# A minibinder against a Prochlorococcus tRNA methyltransferase

The target is a putative tRNA (cytidine(34)-2'-O)-methyltransferase from Prochlorococcus, or possibly one domain of it. Its binding site combines an exposed strand edge with a neighbouring hydrophobic patch, bordered by acidic side chains.

Target sequence: MDKKIINKLSIALYEPRIPQNTGNIGRTCLAFDFDLHLILPLGFEINNKRLKRAGLDYWKYINLELHESFAHYSKFINPSRIIGFSKEGGIPLSKIEFQSNDSLLFGREDLGLPSHVKNKCDFMATIPMPGKSNSKNDNGVRSLNLSVACGIASFCSFNCLNHVEH

Starting minibinder, 73 residues: VRVHFADPEMGRAFREAFARVPGPIDPLDAILLMQFARAARGPRGPSREERREVRRVLRRERIEDLLPVLLAR

Backbone model:
């Protein structure tokens, strides 16, 4: 199946807040051979010693693109599609026909994607969560962890592209 | 690691400096330097400890000539 993996995708993180999520997503990108885009500013200070201890042996292998702003990221990946992920709606992940070089954009752990960013996405995607939601005051407890969402999206999109050849 | 700035001169300075590093630059150091450049353009500016940590990285990698660029407005 190695010769059947002919297309790549990227994961983009909009102003990520929690370093462990970013680290775990980097590992996911290595596993699927996806590029990783980080859109600054980050919500955490870089403690090089602590973060190096958590992931030093694989971070050097990540194809990493650092962007000063969303505007630069958007210009950089043009004409590739930007697919924004939100719990609040969009095309269900399983129904998306992914294309080569699609960029899967995920929002901040606390605020998601702002409206002006959503308006720049080619379309929005969602991971269906049929389990029972808690109250509307419990925003973070009933949504997927960012790194889990990225892992699910990465697996699904990778499989979509590789099924094209059968 | 690639870094992208709105200012093309800043982007070029980073790429030229990183090309002089003997091995691939540590991505975490690249993030540190980029966030420092943003702090330098902010109203508060970087702290004394942030300057110290960045200088340590630049000295270790032998790219100290990047420091004036990081601090320039």
């Amino acid at each position: 199946m190695d010769k059947k993996i002919i297309n790549k995708l990227s994961i983009a993180l909009y102003e990520p807040r929690i370093p462990q999520n970013t680290g775990n997503i980097g590992r996911t990108c290595l596993a699927f051979d996806f590029d990783l885009h980080l859109i600054l500013p980050l919500g955490f200070e870089i403690n090089n010693k602590r973060l190096k201890r958590a992931g030093l042996d694989y971070w050097k292998y990540i194809n990493l693109e650092l962007h000063e702003s969303f505007a630069h990221y958007s210009k950089f990946i043009n004409p590739s599609r930007i697919i924004g992920f939100s719990k609040e709606g969009g095309i269900p992940l399983s129904k998306i026909e992914f294309q080569s070089n699609d960029s899967l954009l995920f929002g901040r752990e606390d605020l998601g994607l702002p409206s002006h960013v959503k308006n720049k996405c080619d379309f929005m995607a969602t991971i269906p969560m049929p389990g029972k939601s808690n109250s509307k005051n419990d925003n973070g407890v009933r949504s997927l962890n960012l790194s889990v969402a990225c892992g699910i999206a990465s697996f699904c999109s990778f499989n979509c592209l590789n099924h094209v050849e059968h | 690691v690639r870094v992208h700035f709105a200012d093309p001169e800043m982007g070029r300075a980073f790429r030229e400096a990183f090309a002089r590093v003997p091995g691939p630059i540590d991505p975490l150091d690249a993030i540190l330097l980029m966030q420092f450049a943003r702090a330098a353009r902010g109203p508060r500016g970087p702290s004394r400890e942030e300057r110290r940590e960045v200088r340590r990285v630049l000295r270790r990698e032998r790219i100290e000539d990047l420091l004036p660029v990081l601090l320039a407005r």

The binder pairs its first strand with target residues Leu64 to Glu68 and lays its second helix across target Leu40, Ile46, Trp59 and Leu66. All structures and binding effects described here are computed, and none has been measured. Each variant mutates the parent sequence, the best binder so far, and replaces it only if predicted to bind better.

## The strand edge and the helix beside it

The first variant is Ala6Asn/Glu50Gln. Binder Ala6, just past the strand, hydrogen-bonds through its backbone to target Glu68, while Glu50, in the binder's third helix, has no stable contact. Adding these mutations should make binding tighter, and both are carried forward. Asn6 keeps the backbone bond and adds a hydrogen bond to target Ser69, although binder Gln35 loses its contacts with target Leu40 and Leu42. The new bond is a plausible cause, but neither mutation is tested alone.

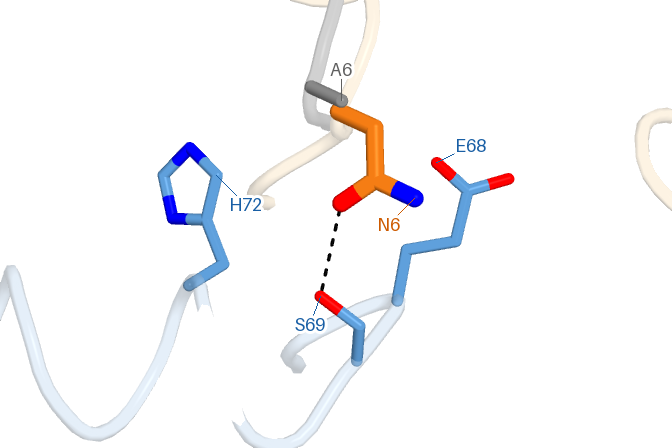
Ala6Asn near target Glu68, Ser69 and His72, with the old side chain gray, the new one orange and target residues blue. Only one of the repeated predictions is pictured each time, with dashes for its possible hydrogen bonds; the text counts only contacts that most of the models share.

Val3Ile/Met34Leu changes a strand valine resting on target Leu66 and a helix methionine spanning target Leu40, Leu66 and Glu68. Relative to the parent sequence, the pair makes the predicted interaction weaker. Both replacements keep the same partners, so the contacts do not explain the loss. A bulkier isoleucine or a less flexible leucine may simply fit less well.

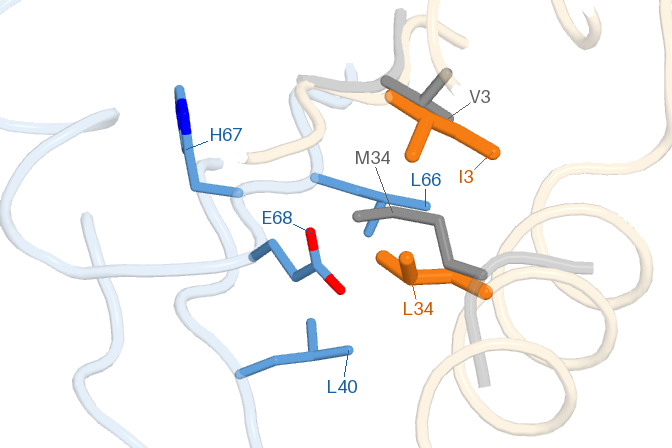
Met34Leu and Val3Ile with target Leu40, Leu66, His67 and Glu68.

Ala37Tyr puts a large aromatic residue at a second-helix position with no persistent target contact. In this variant, predicted recognition of the target improves, and Tyr37 joins the parent sequence. The tyrosine only grazes target Glu68. Its reach may help cover the rim of the site, though so light a contact hardly explains the gain.

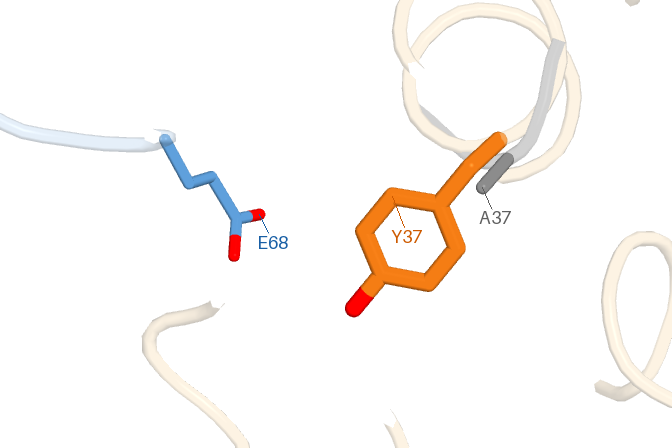
Ala37Tyr beside target Glu68.

Val1His/Gln35Leu/Gln50Met alters three regions of the binder. Val1 lies against target Leu64 and Leu66, Gln35 now hydrogen-bonds to the backbone of target Phe44 and Ile46, and Gln50 brushes target Glu45. With these mutations in place, predicted binding is far weaker. No reliable bound arrangement emerges. Leucine cannot make glutamine's side-chain hydrogen bonds, and histidine is more polar than valine, so either could contribute.

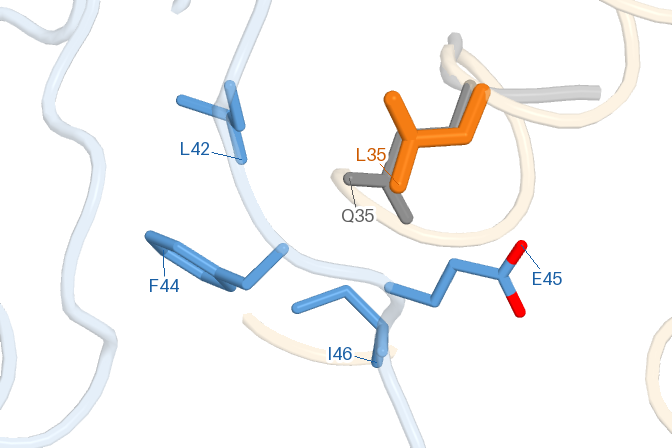
Gln35Leu with target Leu42, Phe44, Glu45 and Ile46.

Asp7Asn/Arg55Ala removes the charges of a loop aspartate that skims target Glu68 and a third-helix arginine with no lasting target contact. Under this pair, computed binding is essentially unaffected, and the parent sequence stays. Asn7 remains marginal and Ala55 stays clear of the target, suggesting that neither charge matters much.

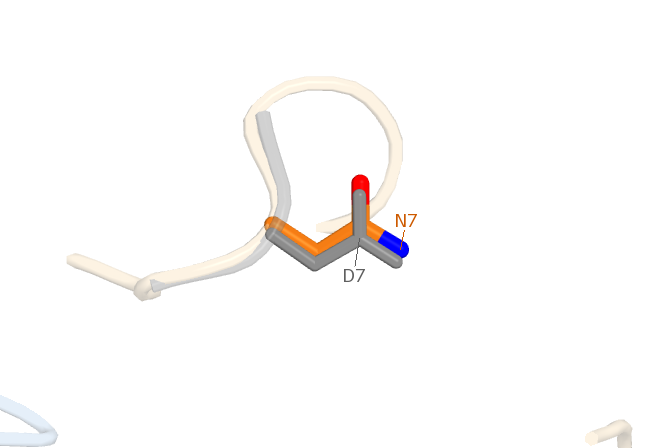
Asp7Asn, with no target residue near enough to be drawn.

## The hydrophobic patch and the paired strand

In Ala30Val/Ile31Asn, the original alanine lightly touches target Leu66, while the isoleucine sits among target Ile46, Trp59, Leu64 and Leu66. Adding these mutations should make binding much weaker. The binder can no longer be placed with confidence. Burying an amide among nonpolar side chains is probably costly, although crowding by Val30 cannot be excluded.

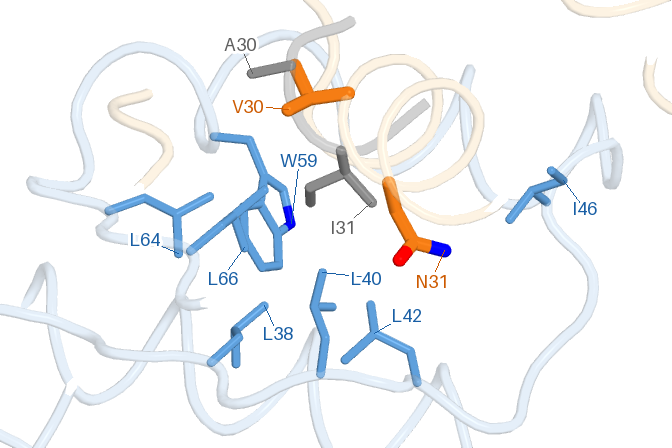
Ile31Asn and Ala30Val amid target residues including Ile46, Trp59, Leu64 and Leu66.

Val1Ile/Phe5Leu/Leu28Ile exchanges hydrophobic residues for one another. Binder Val1 contacts target Leu64 and Leu66, Phe5 grazes target Glu68 and His72, and Leu28 nestles against target Ile46, Leu51, Leu56 and Trp59. Relative to the parent sequence, the modelled interaction is far weaker. Ile1 keeps its partners, and Leu5 meets target Glu68 and makes a backbone hydrogen bond to target His72, but Ile28 loses target Leu56 and Trp59. Branching closer to the backbone may keep it from filling the patch.

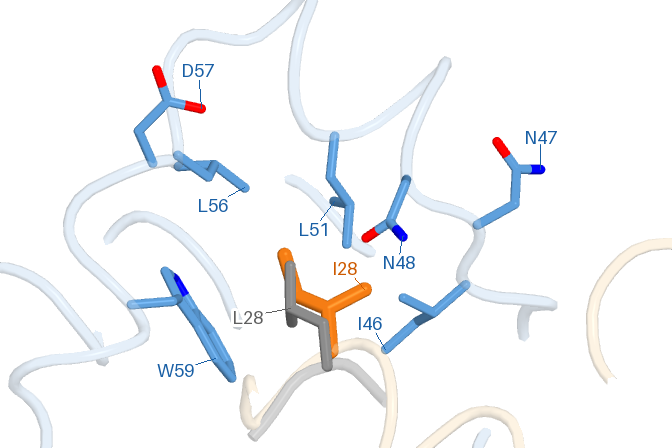
Leu28Ile with target residues including Ile46, Leu51, Leu56 and Trp59.

His4Tyr/Asn6Ala/Leu28Ala changes that same leucine, the asparagine bonded to target Glu68 and Ser69, and a strand histidine. Besides pairing with the target backbone, binder His4 hydrogen-bonds to target Glu65 and lies against Leu66, His67, His72 and Phe76. In this variant, predicted recognition is much poorer. Tyr4 preserves the hydrogen bonds but loses packing with target Leu66 and His72, Ala6 gives up target Ser69, and Ala28 reaches only target Lys52. Any of these losses could matter.

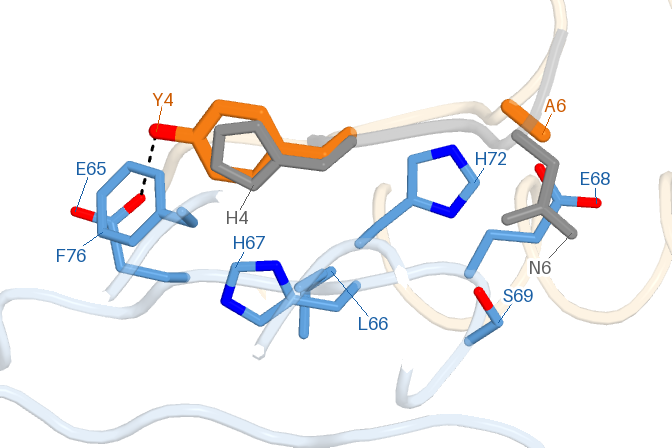
His4Tyr and Asn6Ala along target Glu65 to Ser69, with His72 and Phe76.

His4Asn/Phe5Lys/Glu49Asp replaces the same well-connected histidine, its lightly engaged neighbour, and a third-helix glutamate that just reaches target Asn47. With these in place, binding is expected to be far weaker. There is no dependable model of the complex. Asparagine may be too small to cover the surface under the histidine ring, but its effect is not isolated.

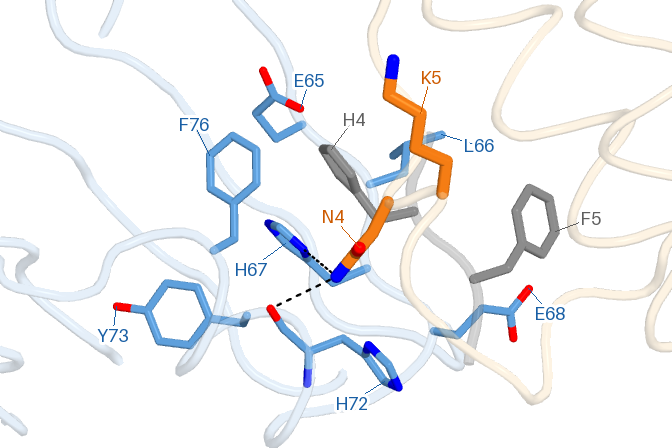
His4Asn and Phe5Lys near target Glu65 to Glu68, His72, Tyr73 and Phe76.

Ile31Phe/Met34Arg/Gln35Ala remodels the binder's helix face, where Ile31 occupies the hydrophobic patch, Met34 covers target Leu40, Leu66 and Glu68, and Gln35 bonds to the target's loop backbone. Under these mutations, predicted binding is much worse. The binder finds no convincing position. A bulky ring, a charge against leucines and a missing amide are all plausible causes.

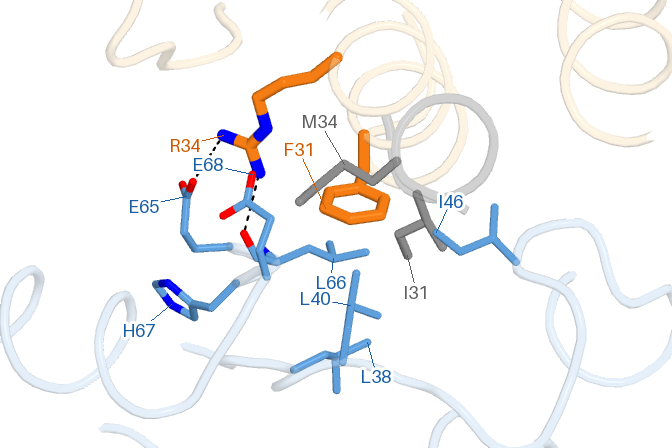
Ile31Phe and Met34Arg with target residues including Leu40, Ile46, Leu66 and Glu68.

## The rims around target Glu68 and Trp59

Asn6Pro/Tyr37Gln changes the asparagine bonded to target Glu68 and Ser69 and the tyrosine brushing Glu68. Adding this pair should weaken binding greatly. Pro6 still touches target Glu68 but loses the hydrogen bonds, and Gln37 has no stable contact. Proline lacks both a backbone NH and a polar side chain, which probably contributes.

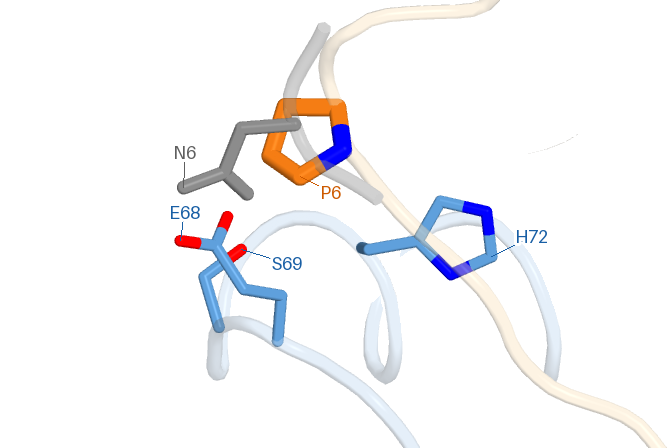
Asn6Pro beside target Glu68, Ser69 and His72.

Tyr37Ala/Arg38His removes that tyrosine along with an arginine that rests on target Leu40 and Pro41 and forms a salt bridge with Glu68. Relative to the parent sequence, the pair makes the computed interaction weaker. Neither new residue holds a target contact. Histidine, shorter and mostly uncharged, seems unable to stand in for arginine.

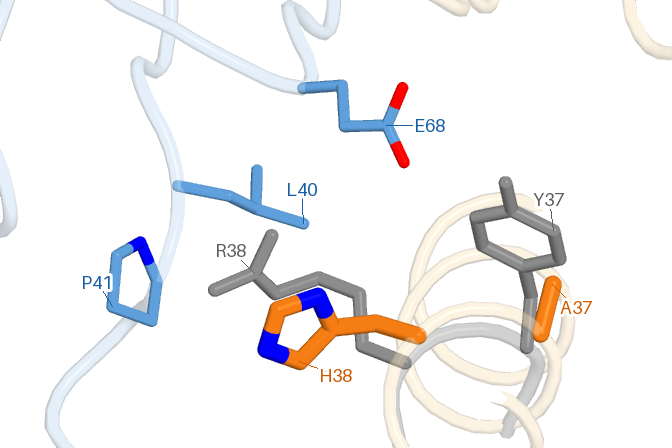
Arg38His and Tyr37Ala with target Leu40, Pro41 and Glu68.

Toward the other end of the helix, Pro27Val/Ala30Arg replaces a proline lying against target Trp59 and Lys60 and the alanine grazing target Leu66. In this variant, predicted recognition is far poorer. Val27 retains only Trp59, Arg30 gains no partner, and binder Arg2 and Met34 lose packing against target Glu65 and Leu66, respectively. The helix may seat less well without proline or with the bulky arginine.

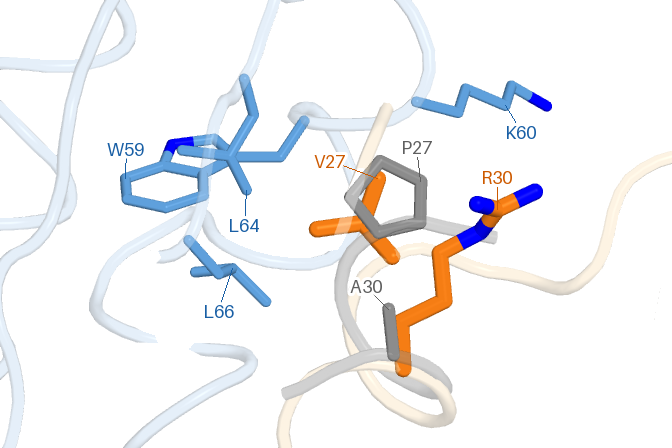
Pro27Val and Ala30Arg with target Trp59, Lys60, Leu64 and Leu66.

Phe5Pro/Arg55Ala/Glu61Tyr changes the loop phenylalanine skimming target Glu68 and His72, plus two third-helix residues outside the interface. With these in place, predicted binding is stronger, and all three are carried forward. The new residues add no contacts themselves. Elsewhere, binder Leu32 meets target Ile46, binder Tyr37 hydrogen-bonds to target Glu68, and binder Arg38 settles against that glutamate, while binder Val1 loses target Leu66. Proline may stiffen the loop favorably, but the credit cannot be assigned to one mutation.

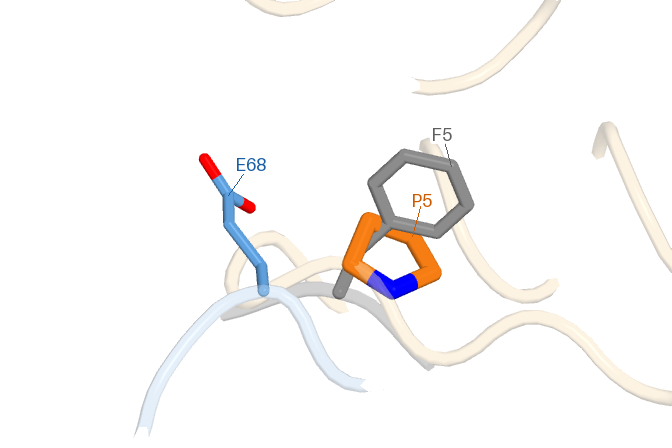
Phe5Pro near target Glu68.

## The contact face of the second helix

In Val1Ala/Asp7Glu/Ile31Leu, the original valine contacts target Leu64, the aspartate brushes target Glu68, and the isoleucine touches target Ile46, Leu64 and Leu66. Under these mutations, modelled binding is much worse. Ala1 keeps its partner, Glu7 has none, and Leu31 trades target Leu64 for Trp59, while binder Leu28 loses target Leu56. The patch may be sensitive to shape as well as hydrophobicity.

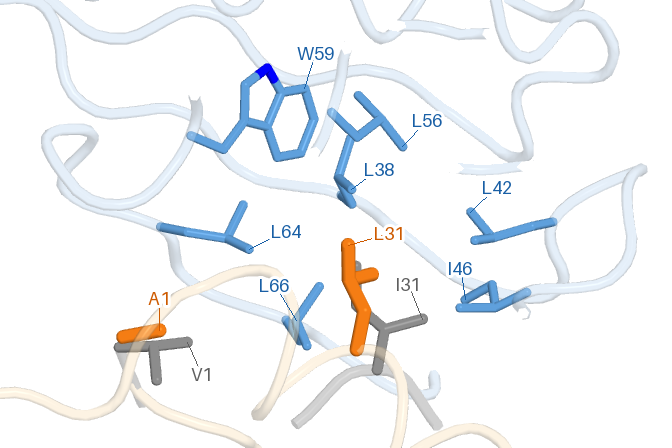
Ile31Leu and Val1Ala with target residues including Ile46, Leu56, Trp59, Leu64 and Leu66.

Ile31Val trims a single carbon from that same isoleucine. Adding this mutation should make binding weaker. Val31 keeps target Ile46 and Leu66 but no longer reaches Leu64, suggesting that isoleucine's full length helps fill the space.

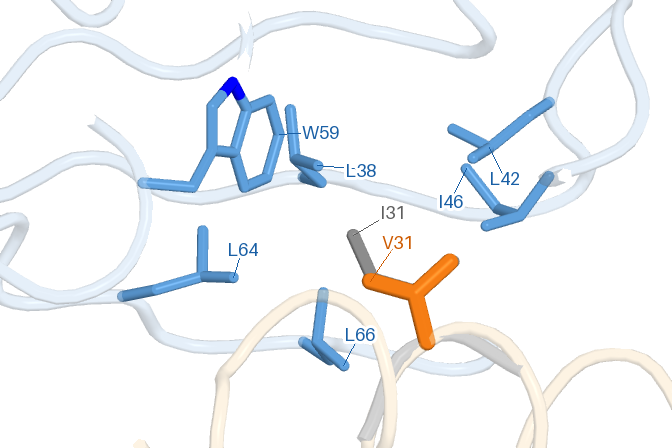
Ile31Val among target residues including Ile46, Trp59, Leu64 and Leu66.

Arg38His, now alone, replaces the arginine that lies along target Leu40 and forms a salt bridge with Glu68. Relative to the parent sequence, it makes the predicted interaction far weaker. His38 only grazes target Pro41 and Glu68, and the binder shifts, with its Met34 leaving target Leu66 and its Tyr37 losing the hydrogen bond. Arginine probably anchors this end of the helix. The penalty exceeds that for Tyr37Ala/Arg38His, although the parent sequences differ.

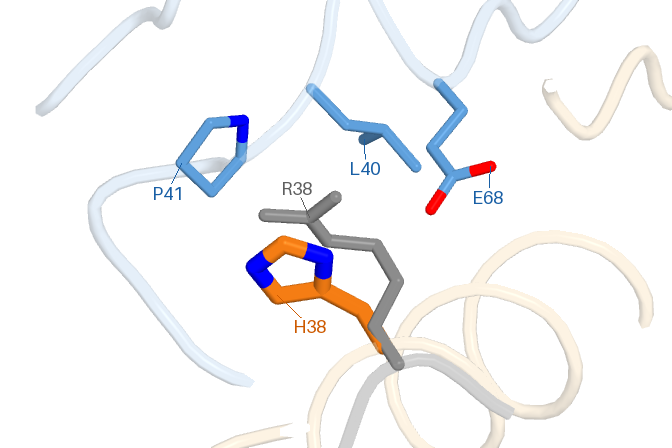
Arg38His with target Leu40, Pro41 and Glu68.

Tyr37Lys puts a positive charge in place of the tyrosine that both leans on and hydrogen-bonds to target Glu68. In this variant, predicted recognition is much poorer. Lys37 does form a salt bridge with that glutamate, but binder Arg38 loses packing against target Leu40 and Glu68, and binder Met34 loses target Leu66. The new charge pair apparently cannot repay the disturbance around it.

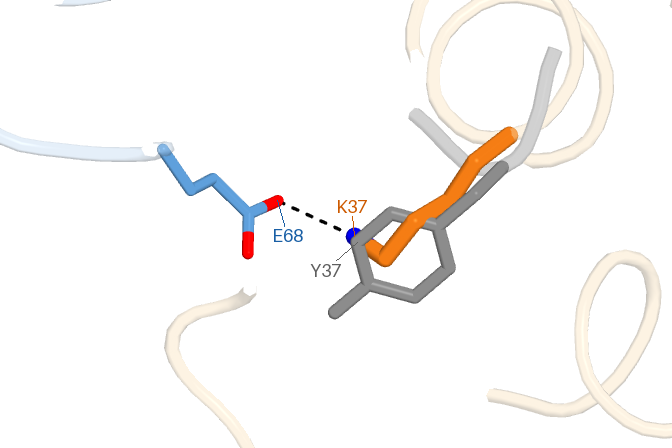
Tyr37Lys beside target Glu68.

## The interface as a whole

The best design carries Phe5Pro/Ala6Asn/Ala37Tyr/Glu50Gln/Arg55Ala/Glu61Tyr. It is predicted to bind far better than the starting binder, with a confidently modelled interface.

Final sequence: VRVHPNDPEMGRAFREAFARVPGPIDPLDAILLMQFYRAARGPRGPSREQRREVARVLRRYRIEDLLPVLLAR

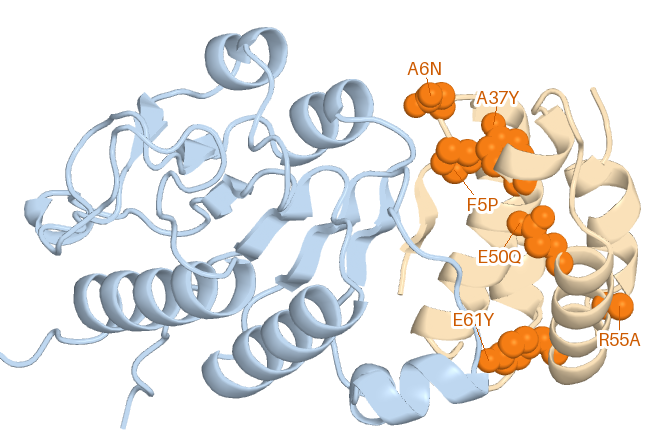
The final complex, with the target pale blue, the binder pale orange and side chains that differ from the start as orange spheres.

The predictions favor a binder whose strand pairs with target Leu64, Leu66 and Glu68 through the backbones of binder Arg2 and His4, with the histidine ring against target His67, His72 and Phe76. They retain valines at binder positions 1 and 3, followed by a loop in which Pro5 is accommodated and Asn6 bonds to target Glu68 and Ser69.

On the binder's helix, they favor closely fitted nonpolar residues at Pro27, Leu28, Ile31 and Met34, with Gln35 offering an amide to the target backbone. Target Glu68 is best served by an aromatic hydrogen-bond donor at binder position 37 and a long, positive side chain at 38. The evidence is cleanest for Ile31, Tyr37 and Arg38, each tested by a single mutation.

The predictions argue against shortening binder Ile31, replacing Arg38 with histidine, or trading Tyr37 for lysine to gain a salt bridge. Less directly, they disfavor polar residues in the hydrophobic patch, proline at position 6, replacement of His4, and even modest changes of side-chain branching on the binder's contact face.